# A nanobody interface with an HMA domain-containing protein

## The starting design

The starting design is a 117-residue nanobody directed at an HMA domain-containing protein from a Gammaproteobacteria bacterium.

Target sequence: MNMVQVYISETLNANRLRDVKDMMLTIPHVHNVEFNDKLPHDMLVEFDANYNVPISIVKKLENEGIHLDIISA

Starting nanobody: QVQLQESGGGLVQAGGSLRLSCAASGSSISNYLVGWYRQAPGKQRELVAVIVRAVPFYADSVKGRFTISRDNAKNTVYLQMDSLRPEDTAVYYCNAVPLRGGGAEYWGQGTQVTVSS

The two are predicted to dock like this:
Amino acid sequence: MNMVQVYISETLNANRLRDVKDMMLTIPHVHNVEFNDKLPHDMLVEFDANYNVPISIVKKLENEGIHLDIISA
Amino acid sequence: QVQLQESGGGLVQAGGSLRLSCAASGSSISNYLVGWYRQAPGKQRELVAVIVRAVPFYADSVKGRFTISRDNAKNTVYLQMDSLRPEDTAVYYCNAVPLRGGGAEYWGQGTQVTVSS
Repeated sequence: MNMVQVYISETLNANRLRDVKDMMLTIPHVHNVEFNDKLPHDMLVEFDANYNVPISIVKKLENEGIHLDIISA
Repeated sequence: QVQLQESGGGLVQAGGSLRLSCAASGSSISNYLVGWYRQAPGKQRELVAVIVRAVPFYADSVKGRFTISRDNAKNTVYLQMDSLRPEDTAVYYCNAVPLRGGGAEYWGQGTQVTVSS
């Protein structure tokens, strides 16, 4: 099991944050996604380490026009 | 578009070390998500490690033994493989996926790693 902290550059409203969380949960091998509603730029994604989930996160967010950085593992 | 050339494979005894290189040309490797995969005979290709900018991620079977790193000045990604086991025997492939845009992913031709007991 692995975890990644994702920083989202845009300030997303509550509906959009929910949409992003749901989208991340559709990625195969993602087990949990958490946003801090008070600090809505930081997303934590827990995933199976044996799969390249980080590439899927980046591609899905980029497809939505959302800019991100991977901060830590 | 980017071209990838793997090197550094070979025959090594169990417990030994090898360093694989993935040299990129035609584009800066800093614009890509770069990973190492491996495929043993009769098995599916599996993730070994991926580096997103400076943050590494490892498959469970290699954690603590392998280290992925990137040298942007040399346009090269490395896989340092320590404490090698016979189970690490495979063809190792470098893979690059554009960080932005929809472009195709790119693969190297592979380098053979054989670990004898």

Numbering is sequential along each chain, with no antibody scheme applied. All structures and changes in binding described here are computed, not measured.

Binder L33 in CDR1 and V97 in CDR3 rest on the target's helix at I55, with L33 also reaching target V58. Farther along that helix, binder R100 lies against target E62, and the backbone of binder G101 hydrogen-bonds to target K59. In CDR2, binder V52 and V55 meet target I70, binder R53 forms a salt bridge with target D69, and binder F57 sits among target V4, F47, P54 and I70. The binder's V50 and its framework residues Y37, L47 and D60 hold the target's N50–N52 loop.

## CDR loops against the helix and strands

Step 1 introduces V55L+R100N+G101W, which is predicted to make a far poorer binder than the start. The variant cannot be placed reliably on the target. Originally, binder V55 touches target I70 and S72, while binder R100 and G101 lie at the helix. A bulky indole in place of glycine may crowd that helix, though any of the three mutations could be responsible.

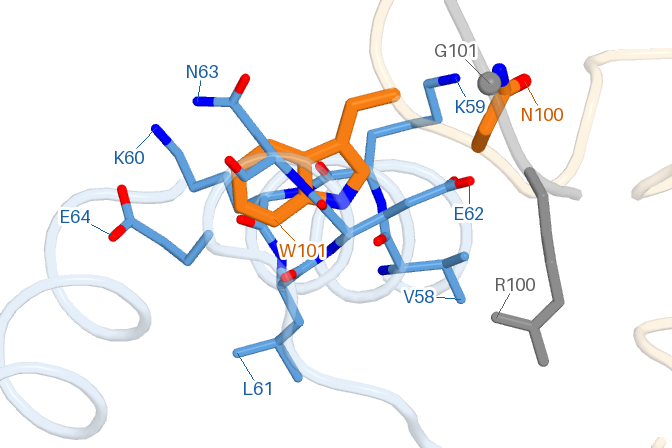
G101W and R100N overlaid on the earlier pose near target K59 and E62, with old side chains gray, new ones orange and target residues blue. The close-ups each come from a single predicted structure, whose polar contacts are dashed; a bond that most other predictions lack is treated as absent in the text.

In step 2, the predicted affinity of the P56L+F57L+G102V variant declines sharply, again without a dependable pose. Binder P56 has no lasting contact, and binder G102 only grazes target K59. The mutations remove the ring at 57 and alter two residues that can shape a loop's backbone, so either packing or conformation may suffer.

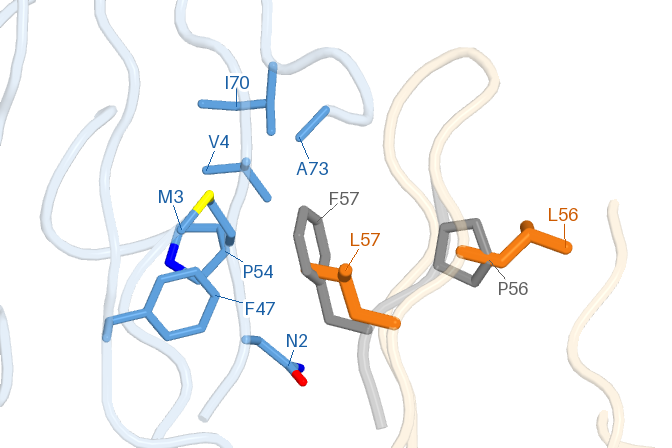
F57L and P56L shown with target V4, F47, P54 and I70.

Step 3 examines L33I+A54E, and the computed result is a gain. Binder I33 meets target I55 and V58 just as leucine does, and binder position 54 makes no persistent contact before or after. The contacts do not explain the gain. Both mutations enter the running best.

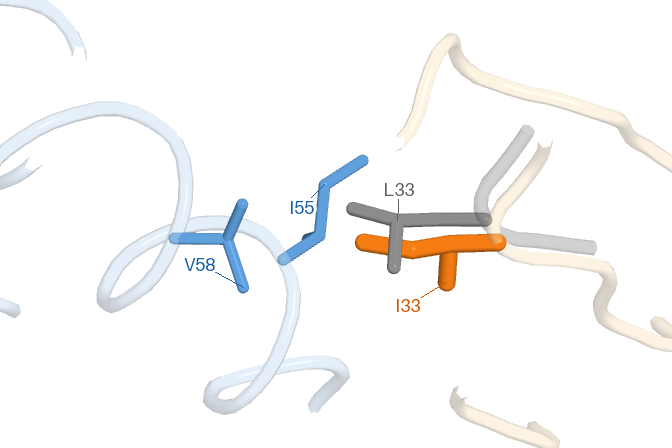
L33I beside target I55 and V58.

Against the running best, P56I+F57L+P98K in step 4 is predicted to give a much better binder, and all three mutations are kept. The pose shifts. Binder L57 retains target F47 and P54 and adds N2, but gives up target V4, I70 and A73. Binder I56 has no steady partner, and binder K98 only brushes the helix, without the proline's backbone hydrogen bond to target K59.

Elsewhere, binder I33 gains target P54, binder V55 gains target I71, and binder R100 hydrogen-bonds to target S9. Binder G101 loses its bond to target K59, while an unfavorable approach between binder D60 and target D48 disappears. Removing two prolines may let the loops settle differently. F57L also appears in step 2, so it cannot alone dictate either result.

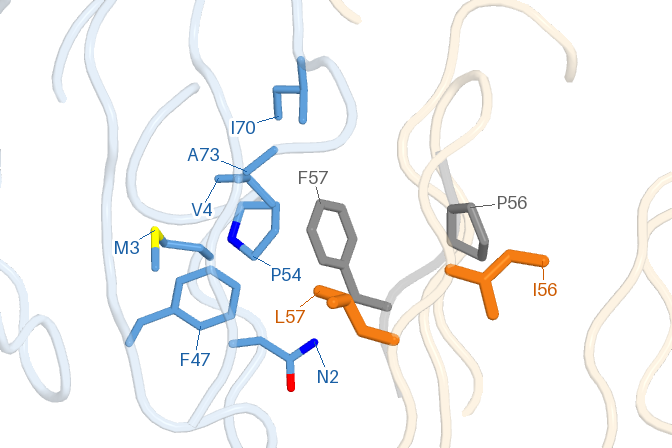
F57L and P56I shown with target N2, V4, F47 and P54.

## Contacts at target D69 and along the helix

For R53I+G103R in step 5, modelled affinity falls steeply. Isoleucine at binder position 53 cannot keep the salt bridge to target D69. Binder R103 reaches target K59 and hydrogen-bonds to target N63. Binder R100 takes over the pairing with target D69 but loses its bonds to target S9 and E62, and the two acids, binder D60 and target D48, draw close again. The new contacts apparently do not repay these losses.

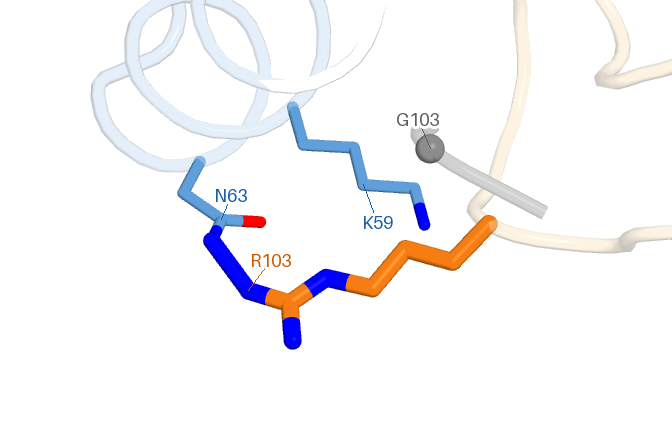
G103R beside target K59 and N63.

Step 6 tests I33L+K98P, a return to two starting residues, and the prediction is a loss relative to the running best. Binder L33 keeps target P54 and I55 but not V58, and binder P98 makes only a glancing contact. Binder R100 loses its backbone bond to target E62, and binder E105 no longer lies against target K59. The helix seems less well held, through either or both reversions.

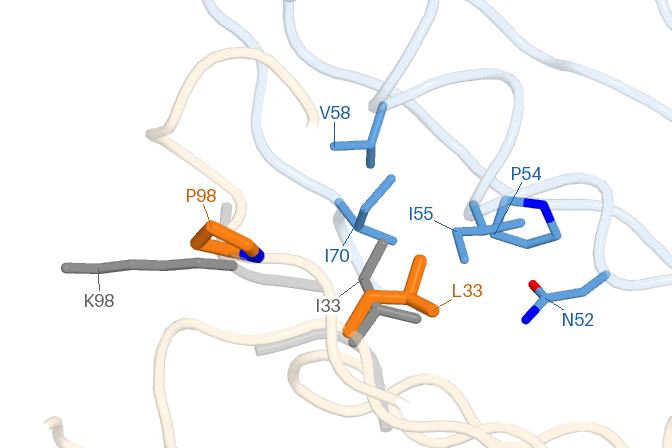
I33L and K98P shown with target P54, I55 and V58.

## The patch at target F47 and the S9–H67 site

In step 7, L57F+R100Y is predicted to make a better binder, and it becomes the running best. Binder F57 exchanges leucine's contact with target N2 for one with A49, keeping target F47 and P54. An aromatic ring plausibly suits this largely nonpolar patch. Binder Y100 repeats the arginine's interactions: a hydrogen bond to target S9, a backbone bond to target E62 and contact with target H67.

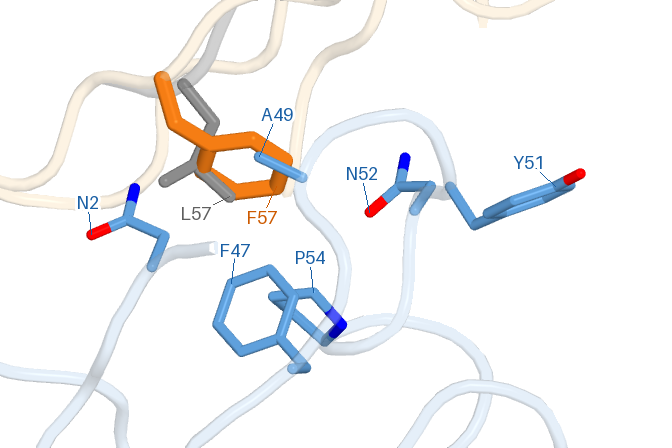
L57F among target N2, F47, A49 and P54.

With E54G+Y100R in step 8, predicted affinity holds about steady, and the running best is unchanged. Binder G54 just skims target S72, and binder R100 keeps the same partners as tyrosine. Unless the mutations offset each other, both positions have some latitude. This points toward F57 as the source of the gain in step 7, without isolating it.

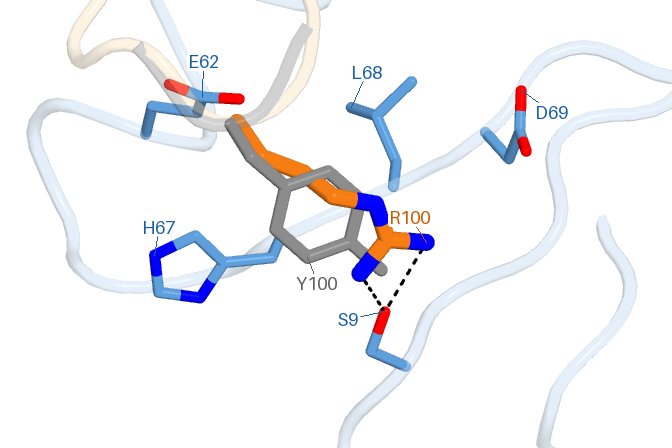
Y100R beside target S9, E62 and H67.

## CDR2 and its neighboring loops

Step 9 examines V50S+E54P, and the computed result is a large loss, with no trustworthy placement on the target. In the running best, binder V50 rests against target N52, and serine offers less nonpolar surface there. Binder E54 has no regular contact to lose, but proline could distort the CDR2 backbone.

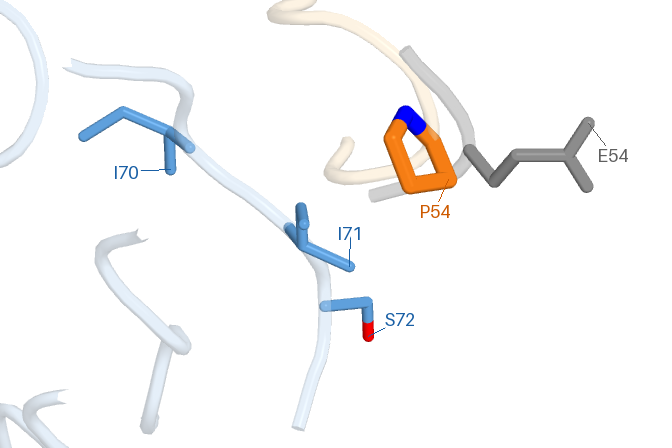
The binder's E54P mutation shown with target I70, I71 and S72.

In step 10, F57Y+G102A+G103H is predicted to leave a far poorer binder whose position is uncertain. Tyrosine adds a hydroxyl to the ring that meets target F47, A49 and P54. In the running best, the backbone of binder G102 hydrogen-bonds to target E62 and binder G103 lies lightly against the helix, so side chains there may obstruct a close approach.

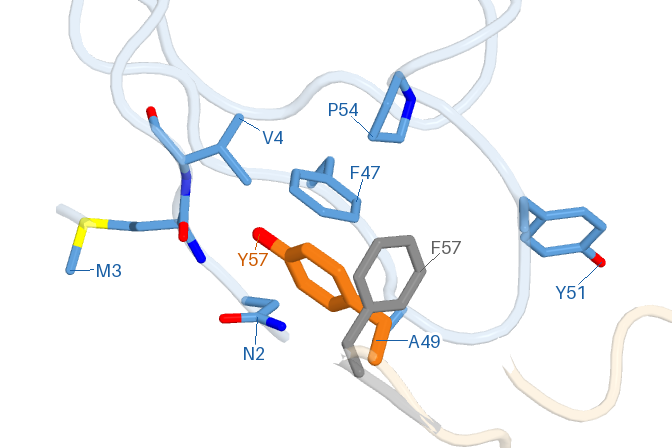
F57Y overlaid on the earlier pose, with target F47, A49 and P54.

For V52Y+F57H+G103K in step 11, predicted affinity drops greatly, and no convincing pose emerges. Tyrosine is much larger than the binder valine that meets target I70, histidine makes the ring at 57 more polar, and lysine at 103 could bring a positive charge near target K59. Their effects cannot be separated.

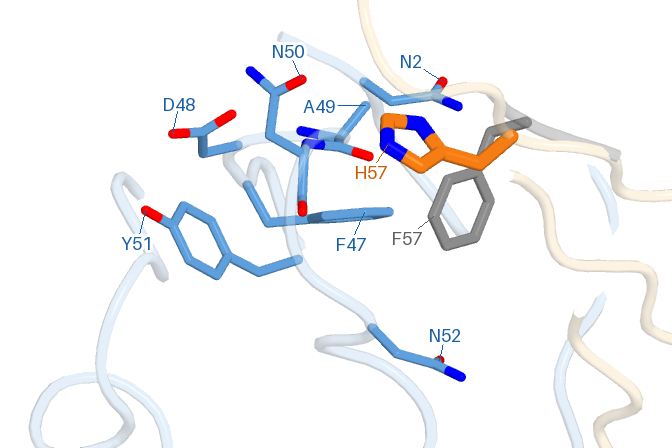
F57H overlaid on the earlier pose, with target F47, A49 and Y51.

Step 12 tests F57Y+Y58R+G101H, and the prediction is a large loss. Binder Y57 keeps the phenylalanine's partners, adds target N2 and hydrogen-bonds to the backbone of target Y51. Binder position 58 stays marginal to target A49. Binder H101 loses the glycine's backbone bond to target E62, binder Y100 loses its bonds to target S9 and E62, and binder V55 leaves target I70. The damage may lie mainly in CDR3, since the tyrosine at 57 appears to be accommodated.

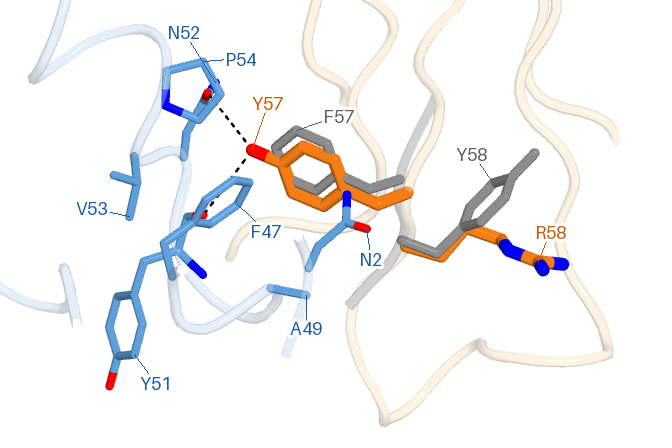
F57Y and Y58R shown with target F47, A49, Y51 and P54.

Against the running best, R53Q+F57T in step 13 is expected to give a much weaker binder. Neutral binder Q53 only grazes target D69 and I70, and the salt bridge is gone. Binder T57 reaches only target N2, abandoning target F47, A49 and P54. Both losses probably matter, and a new contact between binder L99 and target V58 does not make up for them.

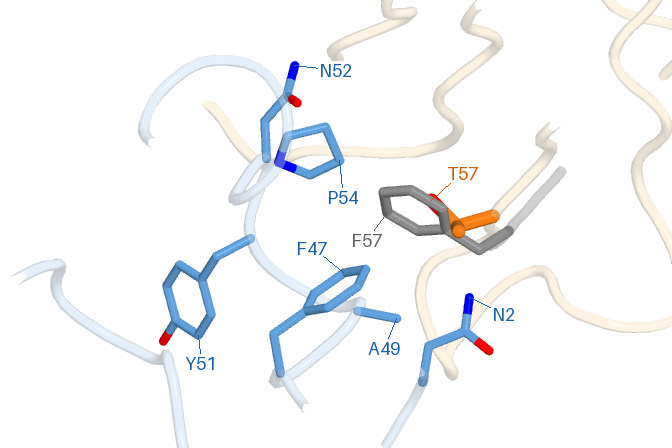
F57T shown with target N2, F47, A49 and P54.

## CDR3 at target K59 and E62

For G101E+G103E in step 14, computed affinity declines sharply, and the binding position is unresolved. Both mutations put acidic side chains where binder glycines approach target E62. Repulsion is plausible, but variants with neutral or basic residues at these positions also fare badly, suggesting a more general need for space or flexibility.

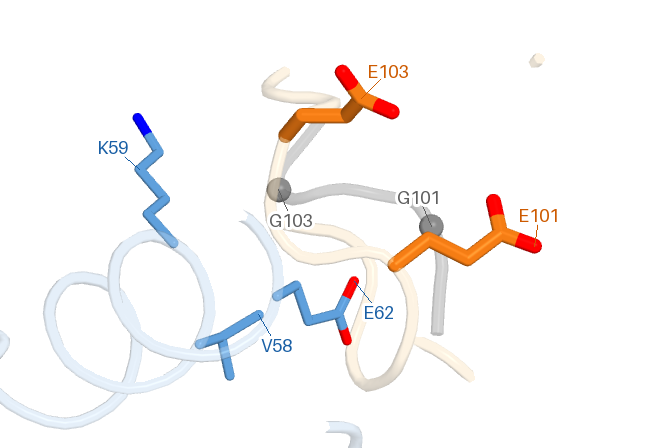
G103E and G101E overlaid on the earlier pose, with target V58, K59 and E62.

Step 15 examines I33M+Y100K+E105N, and the modelled result is a large loss. Binder M33, like leucine in step 6, misses target V58. Binder K100 keeps the backbone bond to target E62 but loses target S9 and H67, perhaps for lack of the flat end group that tyrosine and arginine share. Binder N105 forfeits the glutamate's salt bridge with target K59. A new backbone bond from binder G103 to target E62 evidently falls short of compensating.

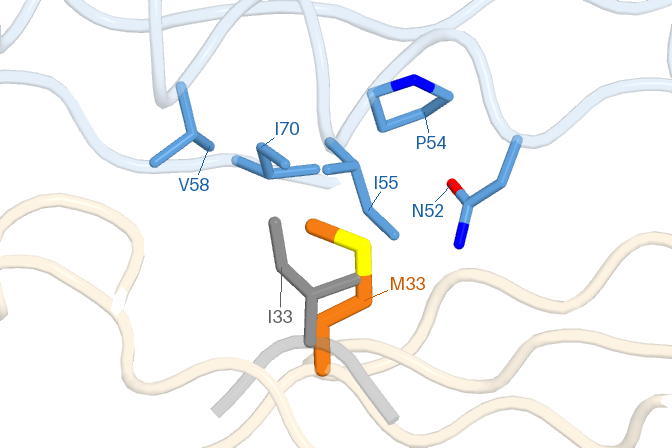
I33M beside target P54, I55 and V58.

In step 16, Y58H+G103Y+E105L is predicted to make a far poorer binder, and the complex cannot be modelled with confidence. Binder Y58 has only a faint contact with target A49 to lose. The likelier causes are a bulky ring at binder position 103 and the removal of the charge at 105 that pairs with target K59.

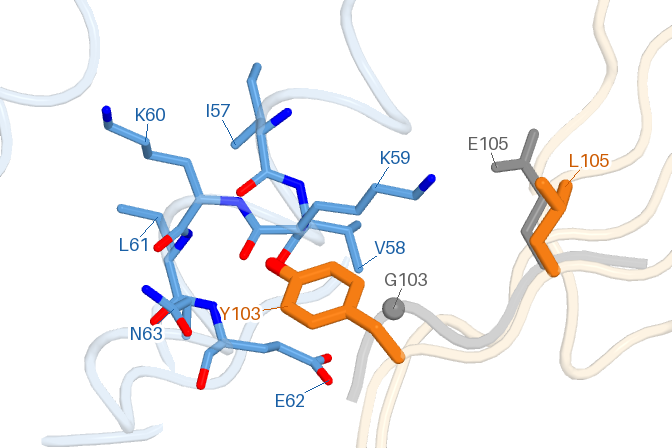
G103Y and E105L overlaid on the earlier pose, with target V58, K59 and E62.

## The assembled interface

The best design comes from step 7 and differs from the start by L33I+A54E+P56I+P98K+R100Y, with F57 restored. It is predicted to bind far better than the start, through a confidently modelled interface.

Final nanobody: QVQLQESGGGLVQAGGSLRLSCAASGSSISNYIVGWYRQAPGKQRELVAVIVREVIFYADSVKGRFTISRDNAKNTVYLQMDSLRPEDTAVYYCNAVKLYGGGAEYWGQGTQVTVSS

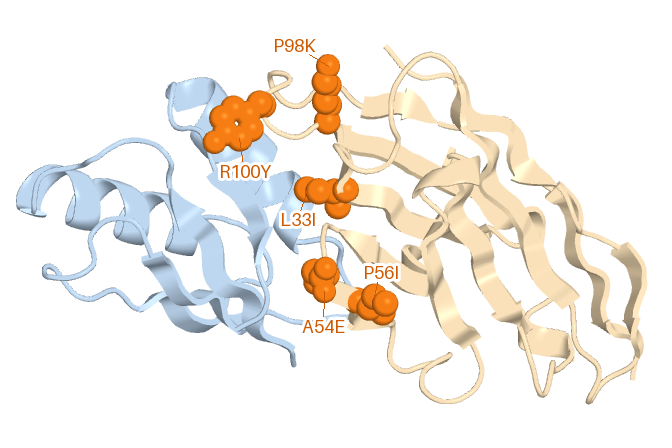
The whole final complex, with the target pale blue, the binder pale orange and side chains that differ from the start as orange spheres.

## What the target asks of a binder

The predictions favor nonpolar coverage flanked by complementary charges. Isoleucine at binder position 33 spans target P54, I55 and V58, supported by binder V97. Phenylalanine at binder position 57 covers target F47, A49 and P54, with leucine a workable alternative, and binder V52 and V55 cover target I70. Binder R53 and E105 pair with target D69 and K59, respectively. Binder Y37, L47, V50 and D60 hold the target's N50–N52 loop, though of these only V50 is varied.

In CDR3, the predictions favor tyrosine or arginine at binder position 100 to engage target S9 and H67, followed by glycines that let the backbone bond to target E62. Binder I56 and K98 accompany the large gain despite making little contact.

The predictions disfavor replacing the binder's glycines at 101–103, removing either salt bridge, and placing a small polar residue at binder position 57. Because every variant combines mutations, these preferences are inferences from recurring patterns and modelled contacts.